A binder at this site on a bacterial SnoaL-like domain-containing protein faces a mixed surface. Proline, valine, methionine and leucine offer greasy patches, but they lie among charged side chains and exposed backbone. Covering the former without stranding the latter, which need water or hydrogen-bond partners, is the chemical problem.

The target sequence is MYHRIVRSRVLATFAHLNSHDYRSVVDTFSPHITHRFAGDHALGGMRHSRTAAQRWYERLFRLFPDLRFFVENIVVAGLPHHTQVAVQFRVELTDPVGERYENRVAQLIRIKWGKIVHIDLYEDTSKLVRLLTMLSDCGTTEASAAPITD

The binder, a nanobody, starts as QVQLQESGGGLVQAGGSLRLSCAASGRTSEITIVGWFRKAPGKEREFVAAIALRVDRTYYADSVKGRFAFSRDNAKNTVYLQMNSLKPEDTAVYYCVAAELPGLGGGKALFPRYWGQGTQVTVSS

This is the structural model for those sequences.
Amino acid sequence: MYHRIVRSRVLATFAHLNSHDYRSVVDTFSPHITHRFAGDHALGGMRHSRTAAQRWYERLFRLFPDLRFFVENIVVAGLPHHTQVAVQFRVELTDPVGERYENRVAQLIRIKWGKIVHIDLYEDTSKLVRLLTMLSDCGTTEASAAPITD
Amino acid sequence: QVQLQESGGGLVQAGGSLRLSCAASGRTSEITIVGWFRKAPGKEREFVAAIALRVDRTYYADSVKGRFAFSRDNAKNTVYLQMNSLKPEDTAVYYCVAAELPGLGGGKALFPRYWGQGTQVTVSS
Repeated sequence: MYHRIVRSRVLATFAHLNSHDYRSVVDTFSPHITHRFAGDHALGGMRHSRTAAQRWYERLFRLFPDLRFFVENIVVAGLPHHTQVAVQFRVELTDPVGERYENRVAQLIRIKWGKIVHIDLYEDTSKLVRLLTMLSDCGTTEASAAPITD
Repeated sequence: QVQLQESGGGLVQAGGSLRLSCAASGRTSEITIVGWFRKAPGKEREFVAAIALRVDRTYYADSVKGRFAFSRDNAKNTVYLQMNSLKPEDTAVYYCVAAELPGLGGGKALFPRYWGQGTQVTVSS
């Protein structure tokens, strides 16, 4: 069934991220993908190209080199020409003072003929901004950089 | 390249106070965070306190907030941990810890990177 194939491919994306293979993830993007992360911070804003989205993943893994992803729920709707996916997942990492950090993320994905054309990401922004502030306080200046946009 | 030397540990009765010192030497100009971890028998190492040197902001574990206070003497390249209202649960080896610029330095492990040898704190009831 089509929805099982979509679910399986979305799970494979997270497996790639857990091995830090974001290039394989970016390869599934439309060249003109819109990629948004909610909030006004270094990982926020909107990208309008696969190239800008790749730079966003590069920043993500520079900031959080031990980041891990745990998928909790996937909902798939629609047909191959217009497929909507909602993913609920948790992320874990070690913060700048050595303590465990986690956050819960909702990711909305639109797929058109097997290519991801839109990603919209939401999480506890207050928690993320506190983490980014800790990184910046400890000298990681990219944590306070302007969002990657194009 | 960074050496950390703790002092000031010892035996104290519950409710008492101790002040730990940590002197840093070597290539300290790149250090951006300094702090304390502790290890009690049968438990994992745990975060106690840290200071982000660039902005002079302190962070404390919930278990020590209000009882422990961080300070420093930049002229002596030394940080202090004032430990008040000590409890038997505070019994541990206390390690001074430090790190350089973690995000711009590539794939090196973040805080803590450098560890002192540790100083024993024992709180008797």

Residues are numbered sequentially along each chain, not by an antibody scheme. All structures and binding changes here are computed, not measured. Each variant is built on the baseline, the best design so far, and compared with it.

Q: The binder's Phe111, in CDR3, rests against the target's Pro96 and Val97. Is the Phe111→Arg variant predicted to be the better binder?

A: No, it is predicted to be worse, and the starting design remains the baseline. The variant cannot be placed reliably on the target, so its contacts are unknown. A charged side chain is probably a poor replacement for an aromatic ring against two nonpolar residues.

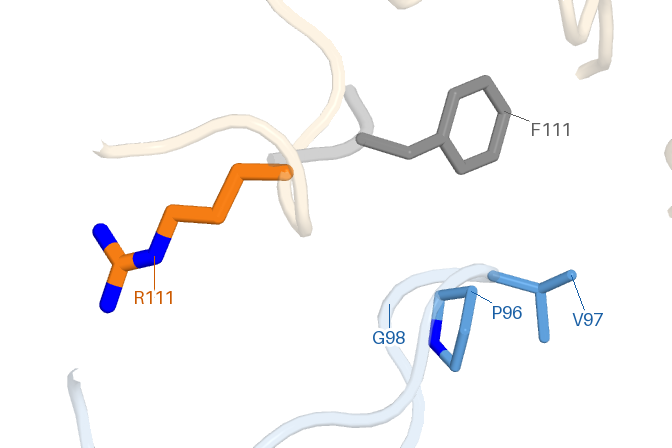
Phe111→Arg, overlaid on the baseline pose near target Pro96, Val97 and Gly98, with the old side chain gray, the new one orange and target residues blue. In every panel, a dashed line is a polar contact in that particular model; the discussion ignores those that don't recur across predictions.

Q: In the binder, Ala52 of CDR2 touches target Asp137, while Gly103 of CDR3 has no steady contact. Do Ala52→Gly and Gly103→Met make a stronger binder or a weaker one?

A: A weaker one, by prediction, with no trustworthy pose. Losing the methyl group beside Asp137 or restricting a flexible loop glycine could each be responsible.

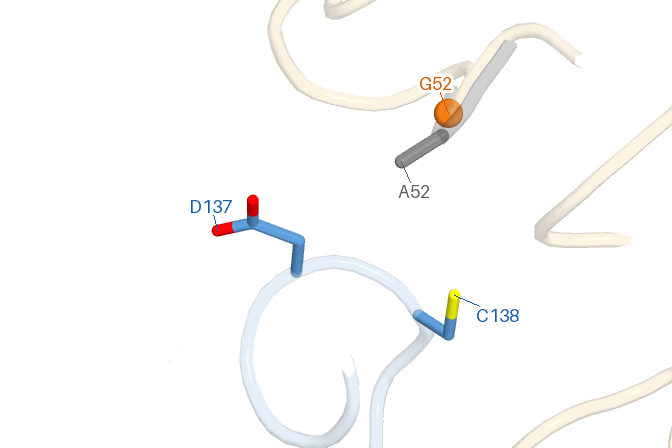
Ala52→Gly, overlaid on the baseline pose near target Asp137 and Cys138.

Q: The binder's Ile33, in CDR1, contacts target Val97. In CDR3, Pro102 contacts target Cys138 and Gly103 is free. Are Ile33→Arg, Pro102→Val and Gly103→Arg together neutral for binding?

A: No, they are predicted to be detrimental, and the binding mode becomes uncertain. Placing a charge against Val97 is a plausible cause, though the CDR3 substitutions may share the blame.

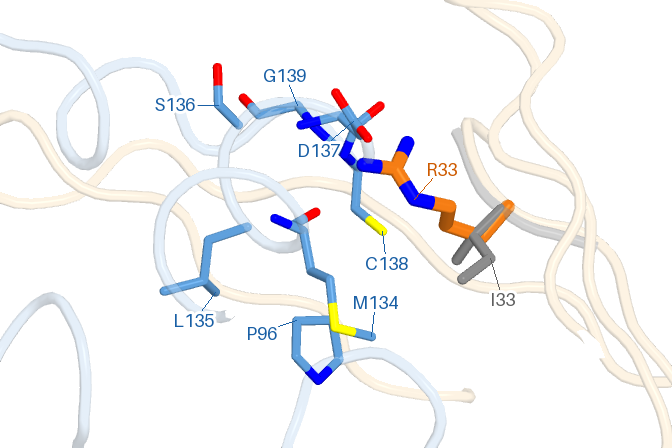
Ile33→Arg, overlaid on the baseline pose near target Pro96 and the stretch from Met134 to Gly139.

Q: The binder's Ala52 sits against target Asp137, and its CDR3 residue Leu101 against target Gly139. What happens to binding with Ala52→Trp and Leu101→Phe?

A: Predicted binding deteriorates, and no dependable pose emerges. Both side chains grow, and tryptophan in particular may not fit where a methyl group already reaches the target.

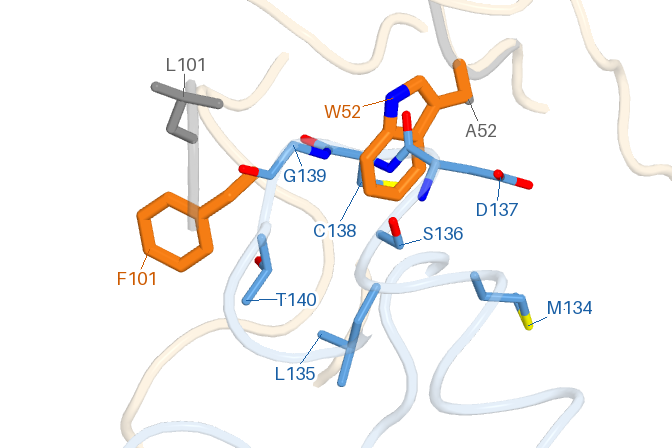
Ala52→Trp and Leu101→Phe, overlaid on the baseline pose near target Met134 through Thr140.

Q: In the binder's CDR2, Arg57 forms a salt bridge with target Asp137, and Tyr59 hydrogen-bonds to it while touching target Val97 and Met134. Leu101 meets target Gly139. Tighter or looser binding after Arg57→Leu, Tyr59→Glu and Leu101→Pro?

A: Looser, as modelled, again without a credible placement. Asp137 would lose its polar partners and gain a like-charged neighbour, a likely penalty, although the proline could also distort CDR3.

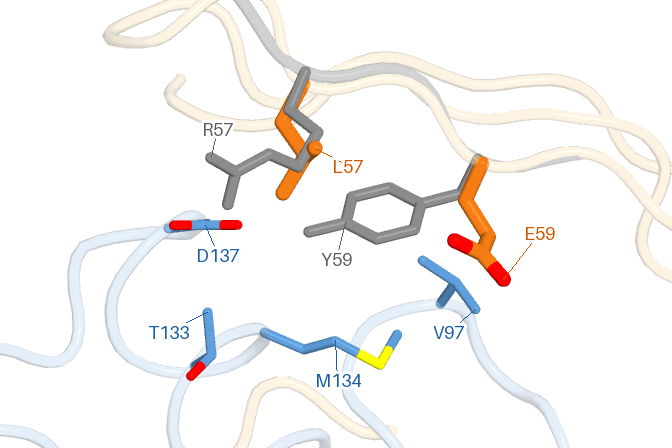
Arg57→Leu and Tyr59→Glu, overlaid on the baseline pose near target Val97, Thr133, Met134 and Asp137.

Q: In the binder's CDR3, Glu100 has no steady target contact, and Leu104 only grazes target Gly139 and Thr141. Suppose we introduce Glu100→Ile and Leu104→Gly. What happens to binding?

A: Predicted binding increases greatly, and this variant becomes the baseline. Neither new residue holds a steady contact, but the pose shifts. The binder's Thr32 now lies against target Cys138, Ile33 reaches target Met134, and framework Phe37 meets target Val97, which binder Phe111 leaves. The effect seems indirect, perhaps a reshaped CDR3 that lets the nanobody seat better, and neither substitution can be credited alone.

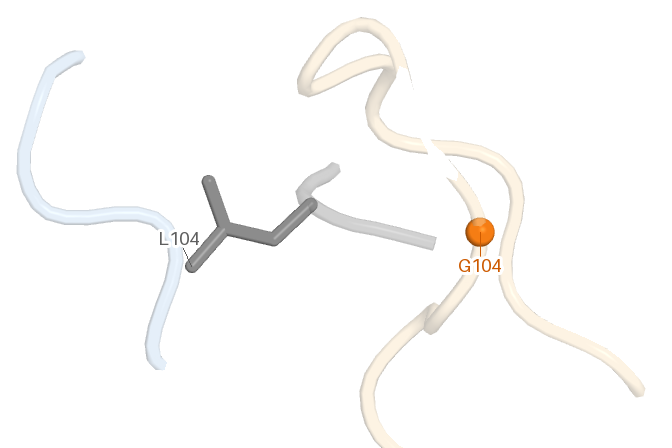
Leu104→Gly, with the earlier binder overlaid on the variant's pose and no target residue near enough to draw.

Q: The binder's own Val97, at the base of CDR3, just brushes the target's Val97. Is the variant with binder Val97→Asn predicted to bind better?

A: No, it is predicted to be far worse and is dropped. Asparagine makes the same faint contact, but binder Thr32 loses its hydrogen bond to the backbone of target Cys138, and Ile33 loses target Met134. The valine may support the surrounding nonpolar packing in a way that a polar amide cannot.

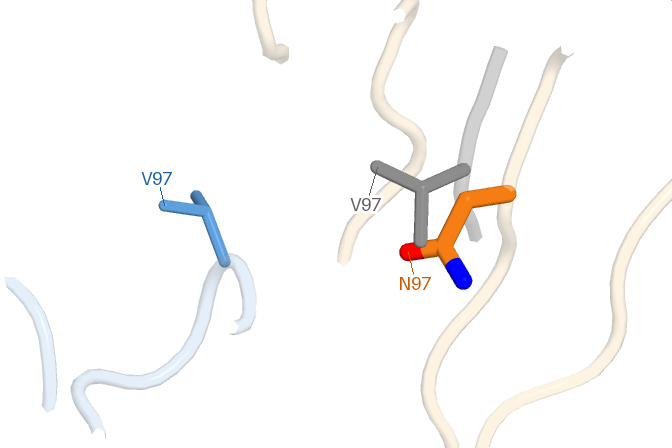
Binder Val97→Asn beside the target's Val97.

Q: The binder's Pro112, in CDR3, makes no steady contact with the target. Does Pro112→Glu give a stronger binder or a weaker one?

A: A stronger one, by prediction, and it becomes the baseline. Glu112 makes no steady contact either. Binder Lys108 gains contact with target Arg62, while Arg113 leaves target Val97 and Thr32 loses its hydrogen bond to Cys138, so that bond appears dispensable. Removing proline's backbone constraint may let CDR3 settle differently.

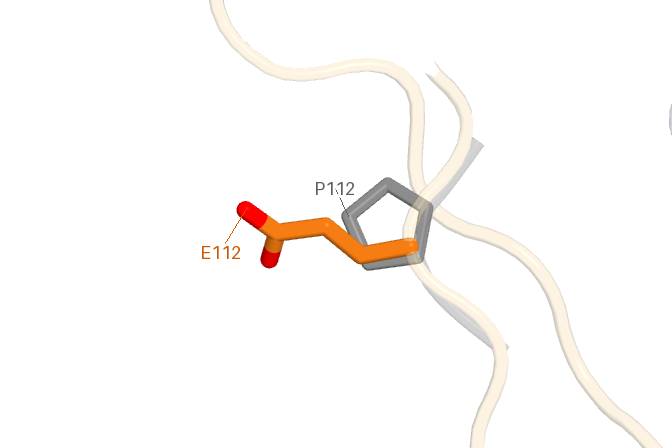
Pro112→Glu, with no target residue near enough to draw.

Q: The binder's Leu110, in CDR3, leans on target Pro65. Is Leu110→Glu a neutral change?

A: Yes, it is predicted to be about neutral, and the baseline keeps leucine. Glutamate still touches Pro65. Its methylene groups may supply the contact while the charge stays in water, which suggests a partly exposed position.

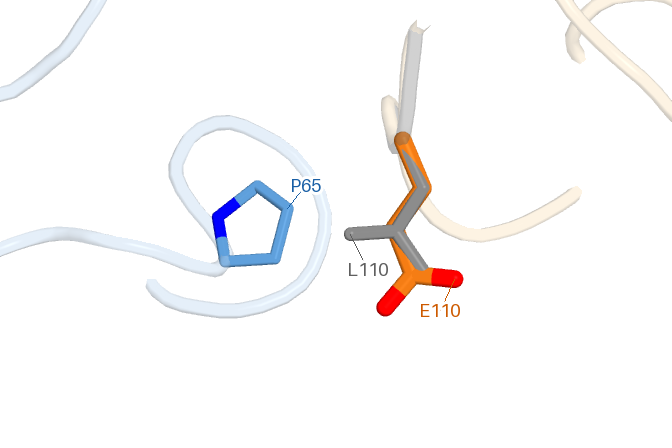
Leu110→Glu beside target Pro65.

Q: The binder's Phe111 now nestles among target Pro96, Leu135 and Cys138. What happens to binding with Phe111→Ile?

A: Predicted binding deteriorates. Of those partners, isoleucine keeps only Pro96. Nearby, binder Lys108 leaves target Arg62, and Ala109 loses both its backbone hydrogen bond to Arg62 and its contact with target Leu63. Being nonpolar is apparently not enough: the ring's reach seems to span this patch and steady the adjacent loop.

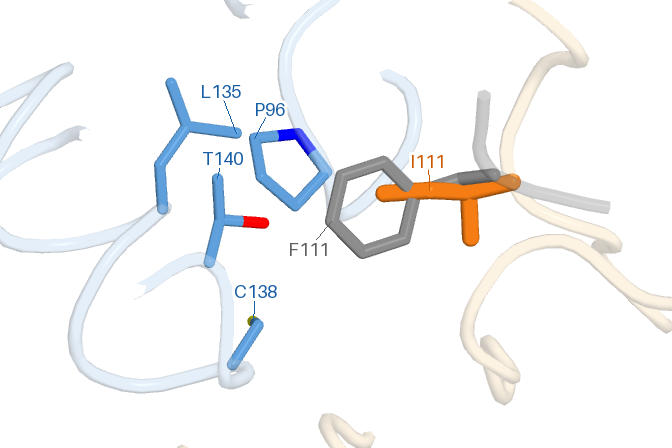
Phe111→Ile among target Pro96, Leu135, Cys138 and Thr140.

Q: In the binder's CDR3, Gly104 skims target Gly139, and Gly105 skims target Gly139, Thr140 and Thr141. Tighter or looser binding after Gly104→Met and Gly105→Thr?

A: Neither, really: the prediction is about level, and the baseline stands. The new side chains find no steady contact, and binder Phe111 loses target Leu135. This stretch seems tolerant, which cautions against attributing the earlier gain simply to a small residue at 104.

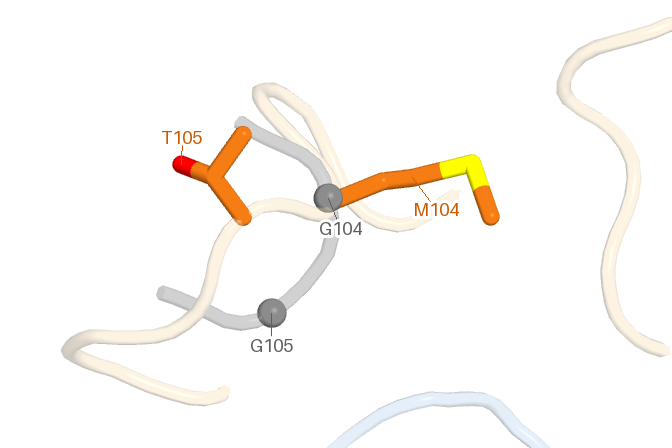
Gly104→Met and Gly105→Thr, with the earlier binder overlaid on the variant's pose and no target residue near enough to draw.

Q: The binder's Phe111 contacts target Pro96, Leu135 and Cys138. Its CDR3 neighbour Arg113 hydrogen-bonds to the backbone of target Asp95 and Pro96 and touches Gly98. If we introduce Phe111→Gln and Arg113→Lys, what happens to binding?

A: Predicted binding decreases sharply. Gln111 only grazes Pro96 and Cys138, and Lys113 lies against target Val97 and Gly98 without the hydrogen bonds. Binder Ala109 lets go of target Arg62 and Leu63, and Phe37 of Gly98. Both substitutions probably contribute, since glutamine lacks the ring's nonpolar face and lysine keeps the charge but lacks arginine's spread of hydrogen-bond donors.

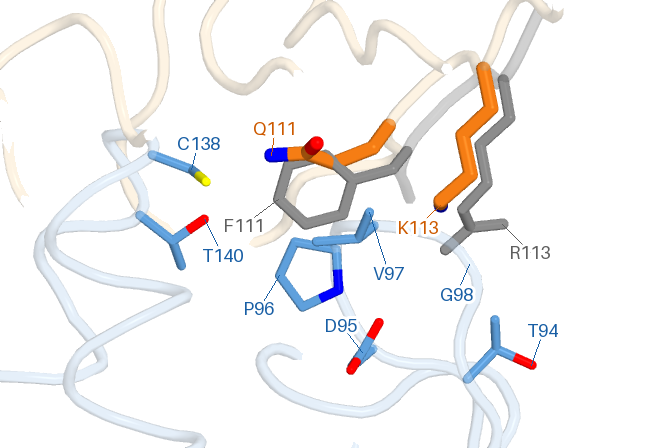
Phe111→Gln and Arg113→Lys near target Thr94 through Gly98, Cys138 and Thr140.

Q: The binder's Arg57 pairs with target Asp137, while Ala109 makes a backbone-to-backbone hydrogen bond with target Arg62 and touches Leu63. Is the variant with Arg57→Tyr and Ala109→Lys predicted to be the better binder?

A: No, it is predicted to be worse. Tyr57 hardly reaches Asp137, Lys109 has no steady contact, and binder Phe111 loses target Leu135. The missing salt bridge could explain this, as could a long, positive side chain fitting badly near Arg62.

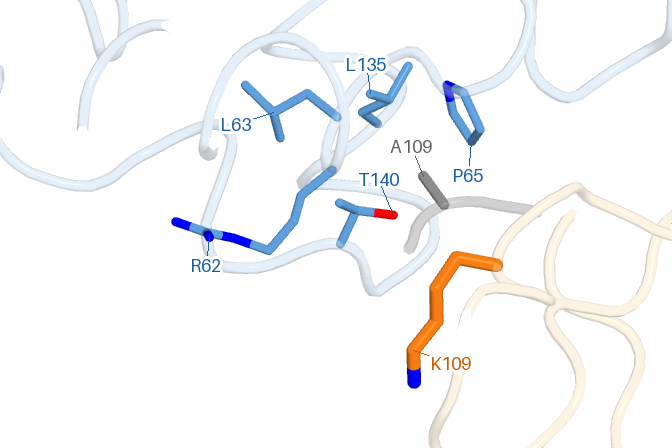
Ala109→Lys near target Arg62, Leu63, Pro65, Leu135 and Thr140.

Q: The binder's Ile33 contacts target Pro96, Val97, Met134 and Cys138. Arg57 pairs with target Asp137, and Leu101 lightly brushes target Cys138, Gly139 and Thr140. Do Ile33→Phe, Arg57→His and Leu101→Asp make a stronger binder or a weaker one?

A: A much weaker one, by prediction. Phe33 loses Pro96, His57 offers Asp137 a hydrogen bond in place of the salt bridge, and Asp101 stays marginal. Binder Phe37, Ala50 and Lys108 lose target Gly98, Val97 and Arg62, respectively. The larger ring may wedge the surfaces apart, but its effect cannot be separated from the changes in charge.

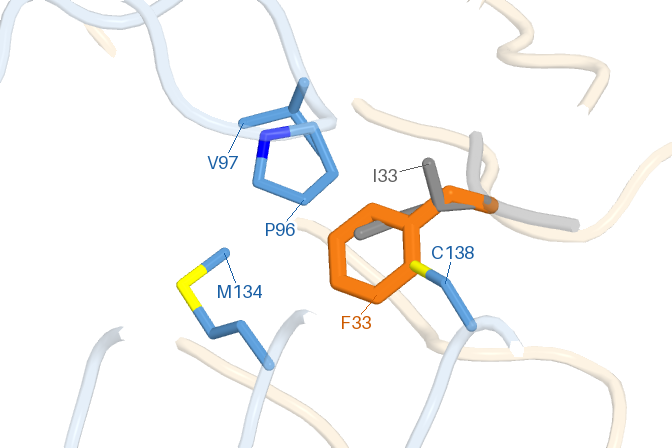
Ile33→Phe among target Pro96, Val97, Met134 and Cys138.

Q: The binder's Thr32, in CDR1, touches target Cys138, Leu101 skirts target Cys138 through Thr140, and Arg113 bonds to the backbone of target Asp95 and Pro96. Are Thr32→Leu, Leu101→Thr and Arg113→Ile together neutral?

A: No, they are predicted to be strongly detrimental, leaving no reliable pose to inspect. Isoleucine's side chain cannot donate hydrogen bonds, so position 113 is a reasonable suspect, though not an isolated one.

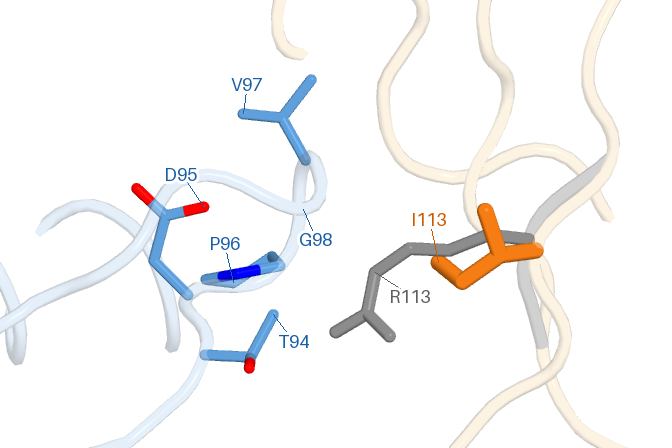
Arg113→Ile, overlaid on the baseline pose near target Thr94 through Gly98.

Q: The binder's Asp56, in CDR2, and Pro102 have no steady contact in this baseline, and Leu110 touches target Pro65. What happens to binding with Asp56→Ser, Pro102→Leu and Leu110→Ile?

A: Predicted binding improves, and all three substitutions enter the baseline. Ser56 and Leu102 remain off the target, and Ile110 keeps Pro65. Binder Arg57 additionally reaches target Thr133, and Ala109 reaches target Thr140. Small loop adjustments, or less negative charge on the loop facing Asp137, may help, but the contacts do not single out a cause.

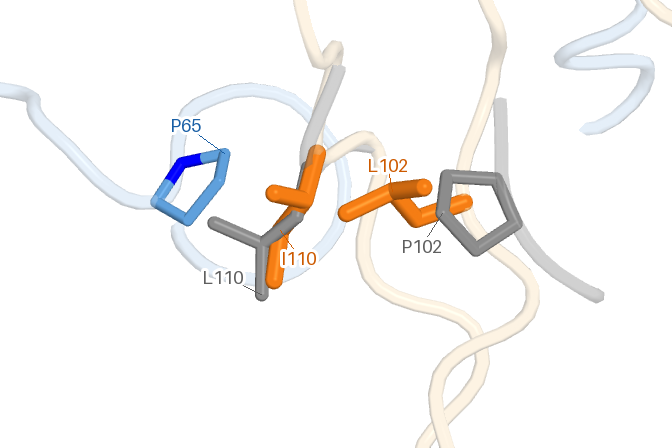
Leu110→Ile and Pro102→Leu, with target Pro65.

Q: The binder's Thr32 rests on target Cys138, and Arg113 bonds to the backbone of target Asp95 and Pro96 while touching Gly98. Tighter or looser binding after Thr32→Leu and Arg113→Tyr?

A: Looser, as modelled, so neither is kept. Leu32 retains Cys138. Tyr113 bonds to the Asp95 backbone and lies along Pro96, Val97 and Gly98, but the hydrogen bond to Pro96 is gone. Binder Ile33 loses Pro96, Phe37 loses Gly98, and Arg54 loses its hydrogen bond to the backbone of target Ser136. Tyrosine probably replaces arginine only in part, though Leu32 may also disturb the fit.

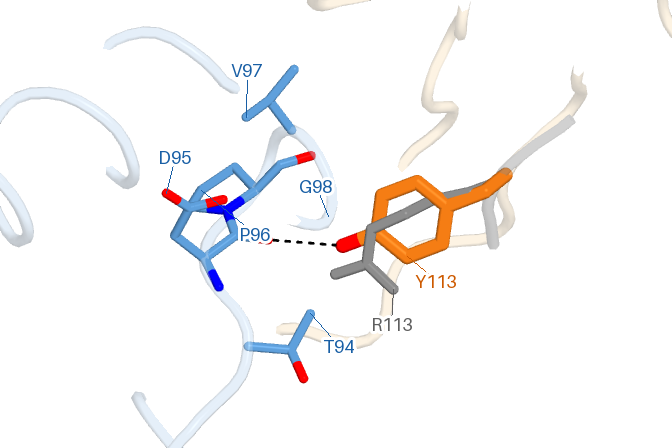
Arg113→Tyr beside target Thr94 through Gly98.

The best design overall carries Asp56→Ser, Glu100→Ile, Pro102→Leu, Leu104→Gly, Leu110→Ile and Pro112→Glu. It is predicted to bind far better than the start, with a confidently modelled interface.

Its sequence is QVQLQESGGGLVQAGGSLRLSCAASGRTSEITIVGWFRKAPGKEREFVAAIALRVSRTYYADSVKGRFAFSRDNAKNTVYLQMNSLKPEDTAVYYCVAAILLGGGGGKAIFERYWGQGTQVTVSS

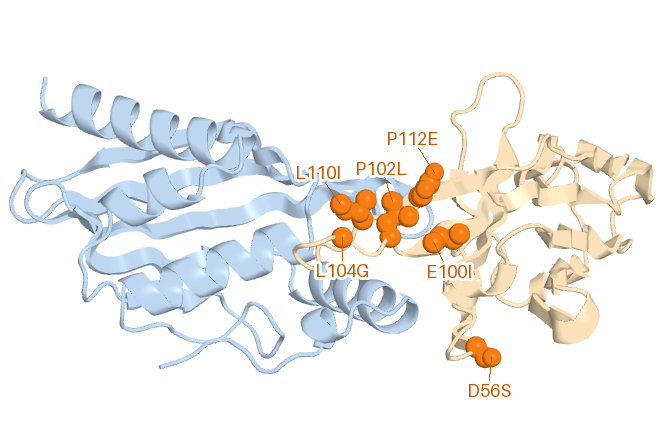
The final complex, with the target pale blue, the binder pale orange and side chains that differ from the start as orange spheres.

For this target, the predictions favor nonpolar cover over its Pro96, Val97, Met134, Leu135 and Cys138. The binder supplies this chiefly through Ile33 and the ring of Phe111, with Phe37, Phe47 and Ala50 gathered around the target's Val97 and the binder's own valine at 97 in support.

They also favor specific polar partners around that patch. Target Asp137 is met by the binder's positive Arg57 and the hydroxyl of Tyr59, with a small Ala52 alongside. The target backbone bonds to binder Arg113 at Asp95 and Pro96, to Arg54 at Ser136, and to the backbone of Ala109 at Arg62.

The predictions argue against polar or smaller replacements for binder Phe111 and against asparagine at 97. Variants that replace Ile33, Ala52, Arg57, Tyr59, Ala109 or Arg113 also fare worse, though always with other substitutions present. Positions 104, 105 and 110 appear tolerant, and the predicted gains come from changing loop residues that make little direct contact while leaving the main contacting side chains in place.